Nanobody mutations against a DUF2007 domain

This site asks a binder to cover greasy and charged groups together. On the target, a DUF2007 domain-containing protein from Bacteroidota, aromatic, proline and aliphatic side chains lie among acidic residues, next to a polar N-terminal stretch. Burying the nonpolar parts generally pays, but polar groups that lose their water need new partners.

Target sequence: MSEKQSKWVCIYKTSSRFDAQAAQGNLESSDIPCVMLNKQDSSYMAFGYVELHVPEEYKVIAENLLNNNLHQN

Starting nanobody (VHH): QVQLQESGGGLVQAGGSLRLSCAAAGRTSSIYAVGWFRQAPGKEREFVGTMRWSTGRTYYADSVKGRFIISRDNAKNTVYLQMNSLKPEDTAVYYCAAYWIDPRLGEGLSYWGQGTQVTVSS

Co-folded model of the target and the binder:
Amino acid sequence: MSEKQSKWVCIYKTSSRFDAQAAQGNLESSDIPCVMLNKQDSSYMAFGYVELHVPEEYKVIAENLLNNNLHQN
Amino acid sequence: QVQLQESGGGLVQAGGSLRLSCAAAGRTSSIYAVGWFRQAPGKEREFVGTMRWSTGRTYYADSVKGRFIISRDNAKNTVYLQMNSLKPEDTAVYYCAAYWIDPRLGEGLSYWGQGTQVTVSS
Repeated sequence: MSEKQSKWVCIYKTSSRFDAQAAQGNLESSDIPCVMLNKQDSSYMAFGYVELHVPEEYKVIAENLLNNNLHQN
Repeated sequence: QVQLQESGGGLVQAGGSLRLSCAAAGRTSSIYAVGWFRQAPGKEREFVGTMRWSTGRTYYADSVKGRFIISRDNAKNTVYLQMNSLKPEDTAVYYCAAYWIDPRLGEGLSYWGQGTQVTVSS
């Protein structure tokens, strides 16, 4: 009835922690629900990667925000 | 779990106003955000606006910015969509959805209302 679980989709992937935090900040500043999947191992200085996931109904707006904010002023 | 119920839809003339309600019952203290979406016949569901639960901060689609206002009554666990200066293009079924994030599991949950019809006549 009132519960249909939305599919959450990956819209951004990076190996840079700083880029991931910046992208997450952009989404949160516009109050878009997002989940960060951090695959970096704390035993390594450099590596794994991070994925940002949003509900599929937010995909287009989230991608537009990230593209605009990460690539321009 | 959470149950969402929209209300307040109806027929209104262009230039008029309506206020939609989204009543939340159940476990509401952990909500991350509430979104409003709409779907006109034969079209895909369209984002209208979102509100962060903890702060009340809002973000709107360009097509409704300045005309629609999302608000919340904390005492009633109810989110409102105030729709002003309505146009025939706003005709649609309007849905609210609520979102939770569990950072320990790296996943989110969402629940949807059933929709309320808004019809704007010229």

All structures and effects on binding described here come from computation, not experiment. Residues are numbered sequentially along each chain, not by an antibody scheme. Each mutant is made from the best design so far and compared with it.

Mutant 1. Changing glycine 108 to alanine, in CDR3, is a predicted loss for binding. The binder's Gly108 makes a backbone hydrogen bond to target Trp8, and the mutant has no reliable docked structure. Glycine can adopt backbone angles that other residues find costly, so even a methyl group may disturb this loop. Glycine stays.

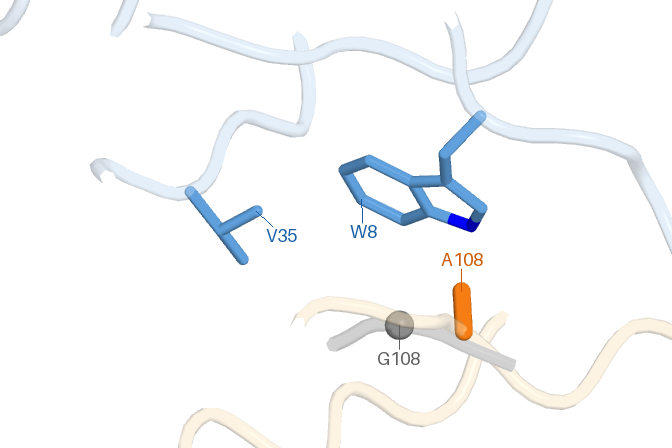
Glycine 108 to alanine near target Trp8 and Val35, with the old side chain gray, the new one orange and target residues blue. Each close-up shows one of several predicted models, with close polar atoms joined by dashes; only those that persist from model to model count as bonds in the text.

Mutant 2. The tyrosine 99 to arginine mutant is expected to perform worse than the best design so far. In CDR3, Tyr99 rests against target Pro33, Pro55, Glu57 and Tyr58 and hydrogen-bonds to Glu57. Arginine could in principle pair with that glutamate, but its placement is uncertain. It probably cannot replace a flat ring among the prolines and tyrosine.

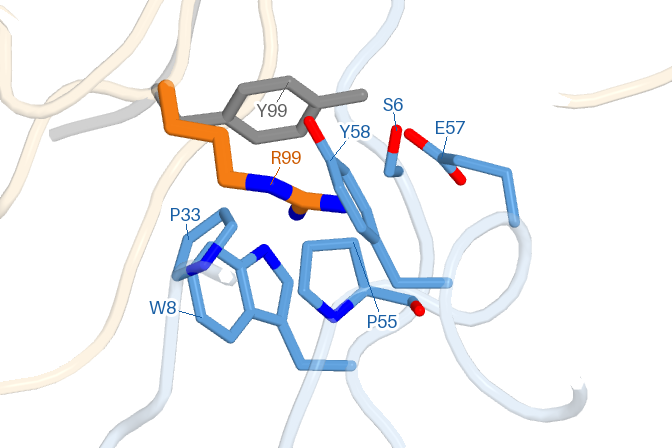
Tyrosine 99 to arginine, overlaid on the earlier design's pose, with target Pro33, Pro55, Glu57 and Tyr58.

Mutant 3. Tyrosine 111 to proline, versus the best design so far: predicted worse. This CDR3 tyrosine lies against target Glu3, and the mutant complex cannot be modelled with confidence. Proline removes the aromatic ring and constrains the backbone between the binder's Ser110 and Trp112, both of which contact the target. Either effect could be responsible.

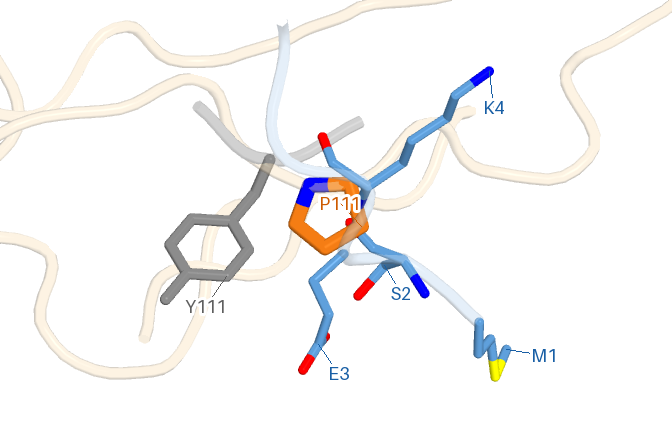
Tyrosine 111 to proline, overlaid on the earlier design's pose, beside target Met1 through Lys4.

Mutant 4. With serine 110 changed to asparagine, computed binding is judged worse. Ser110, in CDR3, hydrogen-bonds to both the backbone and the side chain of target Ser6. Asparagine is also polar, yet the mutant has no dependable binding arrangement. Its longer amide may not fit the spacing that suits a small hydroxyl.

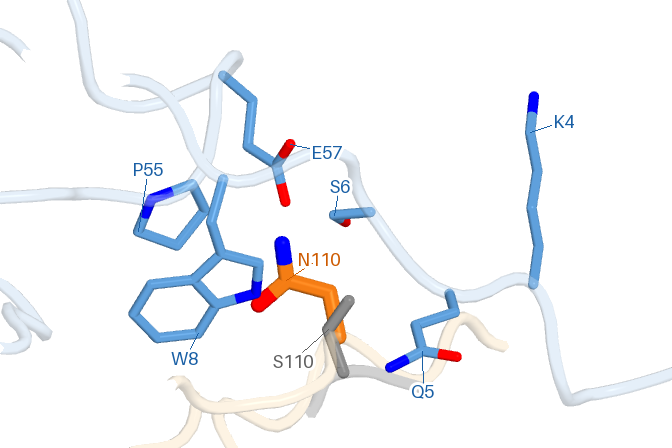
Serine 110 to asparagine, overlaid on the earlier design's pose, near target Gln5, Ser6 and Trp8.

Mutant 5. Changing glycine 106 to serine makes little predicted difference to binding. This CDR3 position only grazes target Val35 and Leu37, and serine adds a light touch on Met36. The binder's Gly108 gains a backbone-to-backbone hydrogen bond with target Trp8, while its Leu109 gains a backbone bond to Trp8 and contact with Lys7. However, the binder's Thr50 loses its contacts with target Asp31 and Tyr58. These shifts may cancel, and the mutation is not kept.

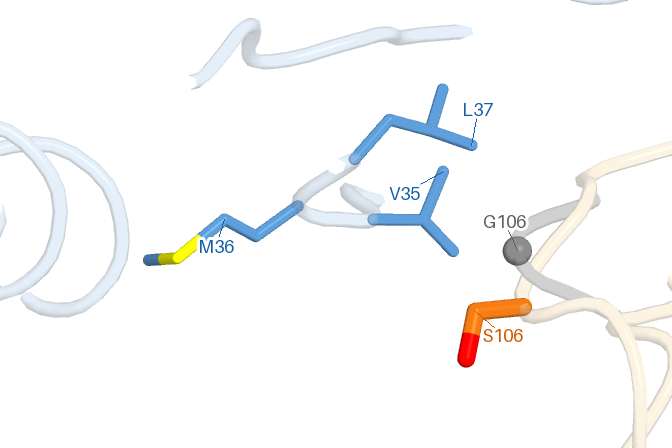
Glycine 106 to serine beside target Val35, Met36 and Leu37.

Mutant 6. The tyrosine 99 to leucine mutant performs worse in the prediction than the best design so far. No trustworthy docking emerges. Leucine is nonpolar, but lacks both the ring that meets target Pro33, Pro55 and Tyr58 and the hydroxyl available to Glu57. Together with the arginine result, this suggests that neither charge nor greasiness alone replaces tyrosine.

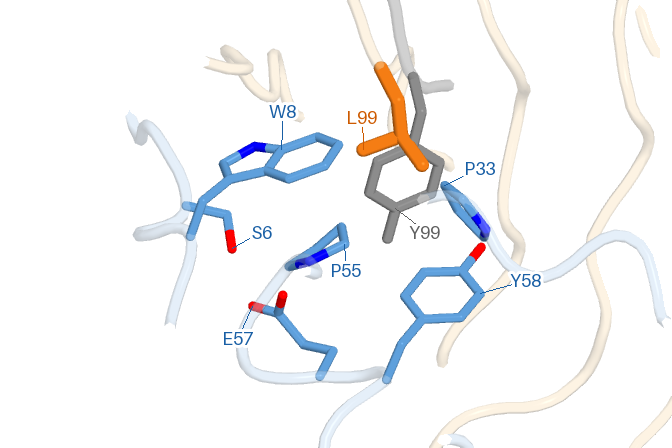
Tyrosine 99 to leucine among target Pro33, Pro55, Glu57 and Tyr58.

Mutant 7. For tyrosine 32 to arginine, in CDR1, the computed comparison comes out worse. The binder's Tyr32 sits against target Pro33, and where arginine would settle is unclear. Aromatic rings pair well with proline, and a flexible, charged chain is probably a poor substitute despite the acids nearby. The starting design remains the best so far.

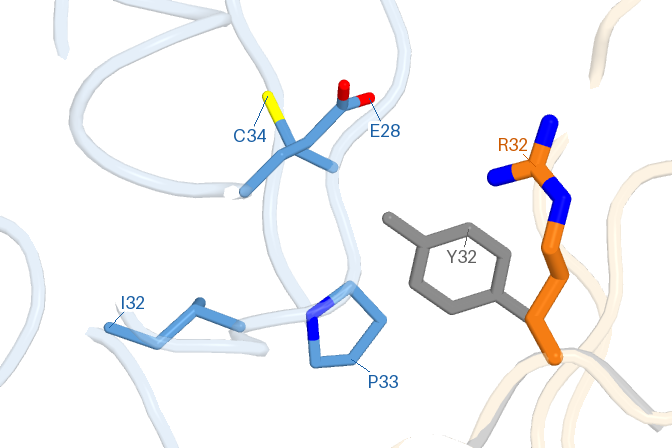
Tyrosine 32 to arginine near target Glu28, Ile32, Pro33 and Cys34.

Mutant 8. The leucine 109 to arginine mutant is judged better in modelled binding, and becomes the best design so far. In CDR3, Leu109 only brushes target Gln5 and Trp8, and arginine only brushes Trp8. The binder's Ile101 also loses contact with target Pro33 and Cys34. The contacts do not explain the gain. A positive charge might suit this acidic surface, but no new salt bridge appears.

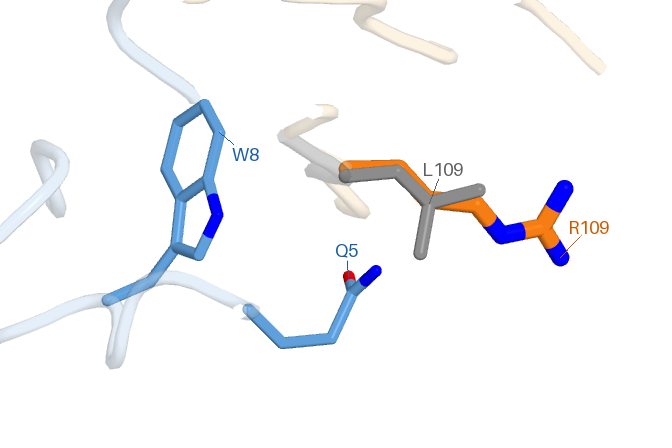
Leucine 109 to arginine near target Gln5 and Trp8.

Mutant 9. Changing tyrosine 32 to tryptophan is a predicted gain for binding. Tyrosine meets only target Pro33, whereas tryptophan spreads across target Glu28, Asp31, Ile32 and Pro33. The binder's Ile101 also recovers its contact with Pro33. A broader aromatic face seems to suit this patch, consistent with the loss on switching to arginine. Trp32 is carried forward alongside Arg109.

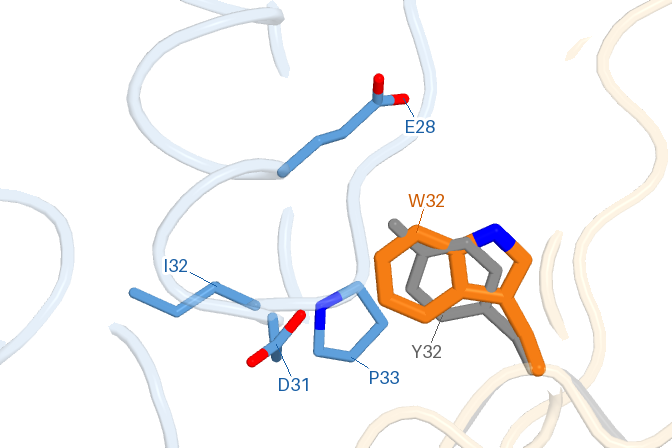
Tyrosine 32 to tryptophan with target Glu28, Asp31, Ile32 and Pro33.

Mutant 10. The arginine 52 to tyrosine mutant is expected to perform far worse than the best design so far. At this stage Arg52, in CDR2, lies against target Asp31, forms a salt bridge with it and hydrogen-bonds to the backbone of target Glu28. The mutant cannot be docked reliably. Tyrosine can donate a hydrogen bond, but the missing positive charge is a likely problem.

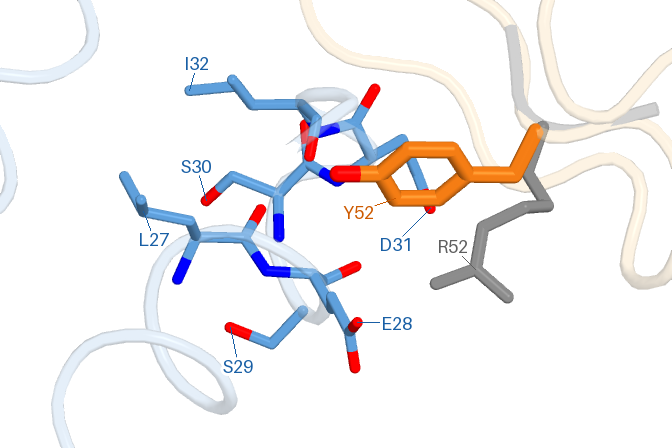
Arginine 52 to tyrosine, overlaid on the earlier design's pose, beside target Leu27 through Ile32.

Mutant 11. Arginine 52 to phenylalanine, set against the best design so far: predicted far worse. The bound arrangement is again uncertain. Phenylalanine offers neither a charge for target Asp31 nor a donor for the Glu28 backbone, so it would probably cover these polar groups without satisfying them. Arginine stays.

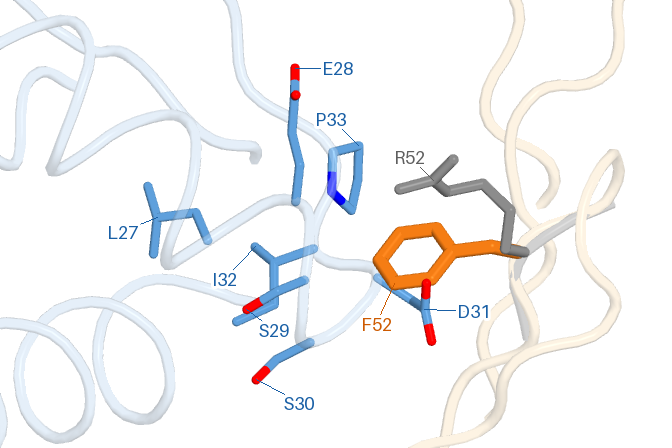
Arginine 52 to phenylalanine, overlaid on the earlier design's pose, beside target Leu27 through Pro33.

Mutant 12. When serine 110 is changed to proline, computed binding is judged far worse. The binder's Ser110 now makes a backbone hydrogen bond to target Gln5 as well as its bonds to Ser6. Proline has neither a hydroxyl nor a backbone NH, which plausibly breaks this network, although the mutant's structure is too uncertain to show it.

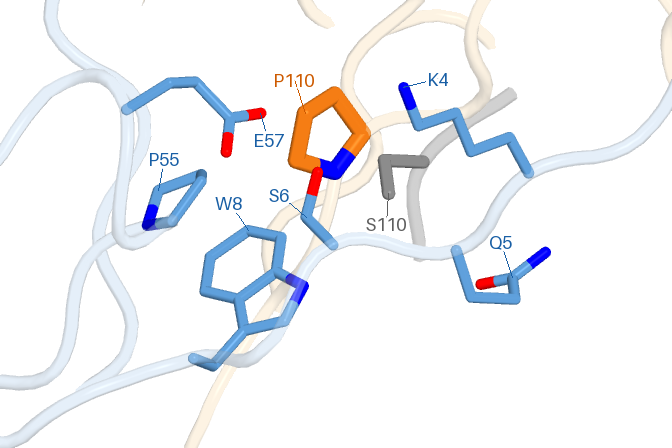
Serine 110 to proline, overlaid on the earlier design's pose, near target Lys4, Gln5 and Ser6.

Mutant 13. Changing serine 110 to glutamine is a large predicted loss for binding. No convincing complex is found to replace the one in which serine bonds to target Gln5 and Ser6. Glutamine can form hydrogen bonds but reaches even farther than asparagine, so polarity alone appears insufficient.

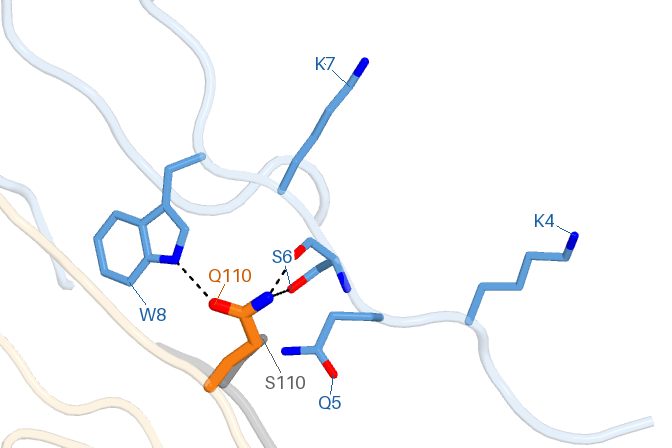
Serine 110 to glutamine beside target Lys4 through Trp8.

Mutant 14. The serine 110 to alanine mutant performs far worse in the prediction than the best design so far. It too lacks a reliable docking. Alanine is small and keeps the backbone NH, removing only the hydroxyl that can bond to target Ser6. Taken together, the substitutions suggest that this position needs both a hydroxyl and a short reach. Serine stays.

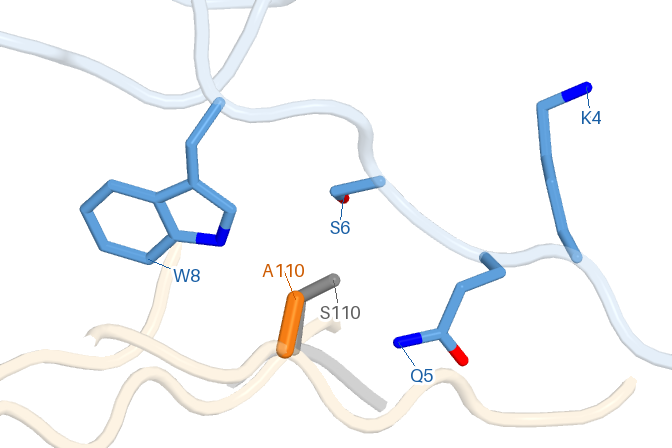
Serine 110 to alanine near target Lys4, Gln5, Ser6 and Trp8.

Mutant 15. For arginine 57 to serine, in CDR2, the computed comparison comes out better. The binder's Arg57 lies against target Asp31 and forms a salt bridge with it, while serine makes a hydrogen bond instead. The binder's Thr58 gains a backbone hydrogen bond to Asp31, and its Tyr59 picks up contact with target Leu65. With Arg52 already pairing with the aspartate, a smaller neighbor may let the loop settle more snugly. Ser57 joins Trp32 and Arg109.

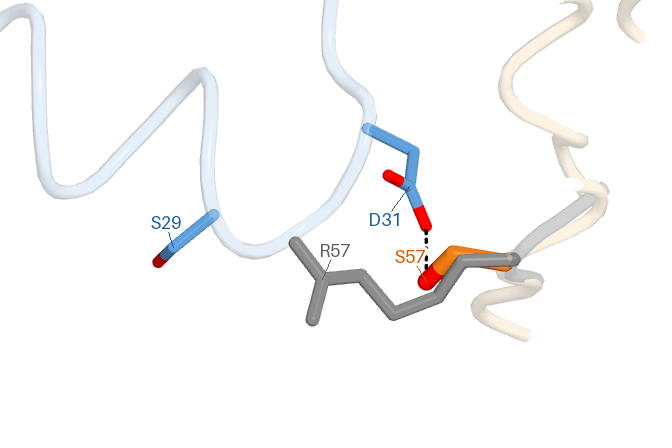
Arginine 57 to serine near target Ser29 and Asp31.

Mutant 16. The aspartate 102 to asparagine mutant is judged about equivalent in modelled binding. Neither residue makes steady contact with the target from this CDR3 position, which may be why removing the charge matters little. A salt bridge appears between the binder's framework Arg45 and target Glu56, without a clear benefit. The mutation is not kept.

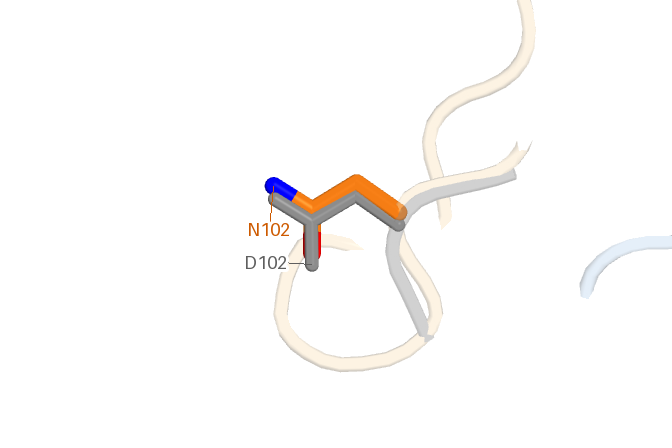
Aspartate 102 to asparagine, with no target residue close enough to draw.

Mutant 17. Changing arginine 52 to tyrosine, this time with Ser57 present, is a large predicted loss for binding. Tyrosine does rest against target Asp31, but the salt bridge and the hydrogen bond to the Glu28 backbone are gone. The binder's Trp32 also loses contact with Asp31. As with the earlier aromatic replacements, covering the aspartate appears to be no substitute for pairing with its charge.

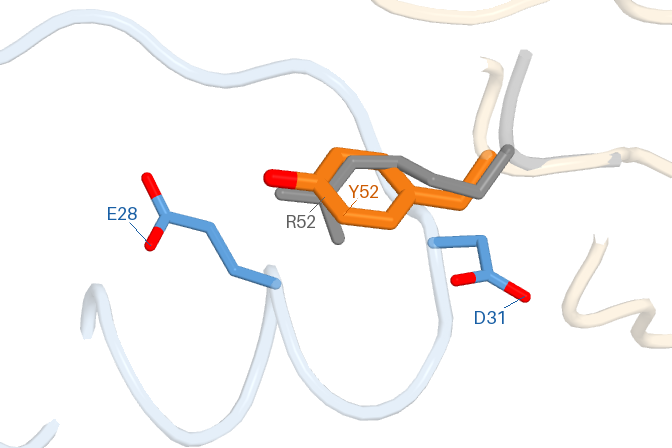
Arginine 52 to tyrosine with target Glu28 and Asp31.

The best design overall is mutant 15, which carries tyrosine 32 to tryptophan, arginine 57 to serine and leucine 109 to arginine. It is predicted to bind far better than the starting design, with moderate confidence in the modelled interface.

Final sequence: QVQLQESGGGLVQAGGSLRLSCAAAGRTSSIWAVGWFRQAPGKEREFVGTMRWSTGSTYYADSVKGRFIISRDNAKNTVYLQMNSLKPEDTAVYYCAAYWIDPRLGEGRSYWGQGTQVTVSS

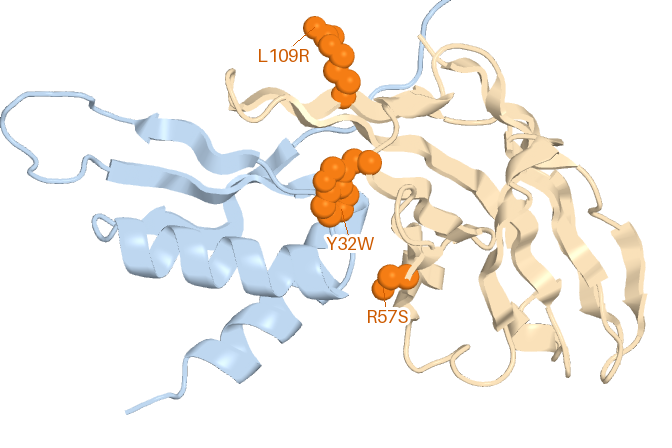
The final complex, with the target pale blue, the binder pale orange and side chains that differ from the start shown as orange spheres.

Against this target, the predictions favor aromatic faces around its Pro33: tryptophan at binder position 32, and tyrosine at 99, which also reaches target Trp8, Pro55, Glu57 and Tyr58. At target Asp31 they favor arginine at binder position 52, supported by a small hydrogen-bonding serine at 57. Along the target's N-terminal stretch they favor serine at binder position 110 and tyrosine over proline at 111. Nearby in CDR3, glycine is preferred to alanine at 108 and arginine to leucine at 109, the latter for unclear reasons.

The binder's Phe37, Arg45, Phe47, Thr50, Tyr59, Ile101 and Trp112 also contribute to the modelled interface, largely around target Glu57 and Tyr58, but their side-chain preferences are untested. The conservative changes at binder positions 102 and 106 make little predicted difference.

The predictions argue against swapping the rings at 32 or 99 for arginine, using leucine at 99, putting an aromatic residue at 52, or lengthening Ser110 or removing its hydroxyl. Acidic as the site is, they favor positive charge only in particular places.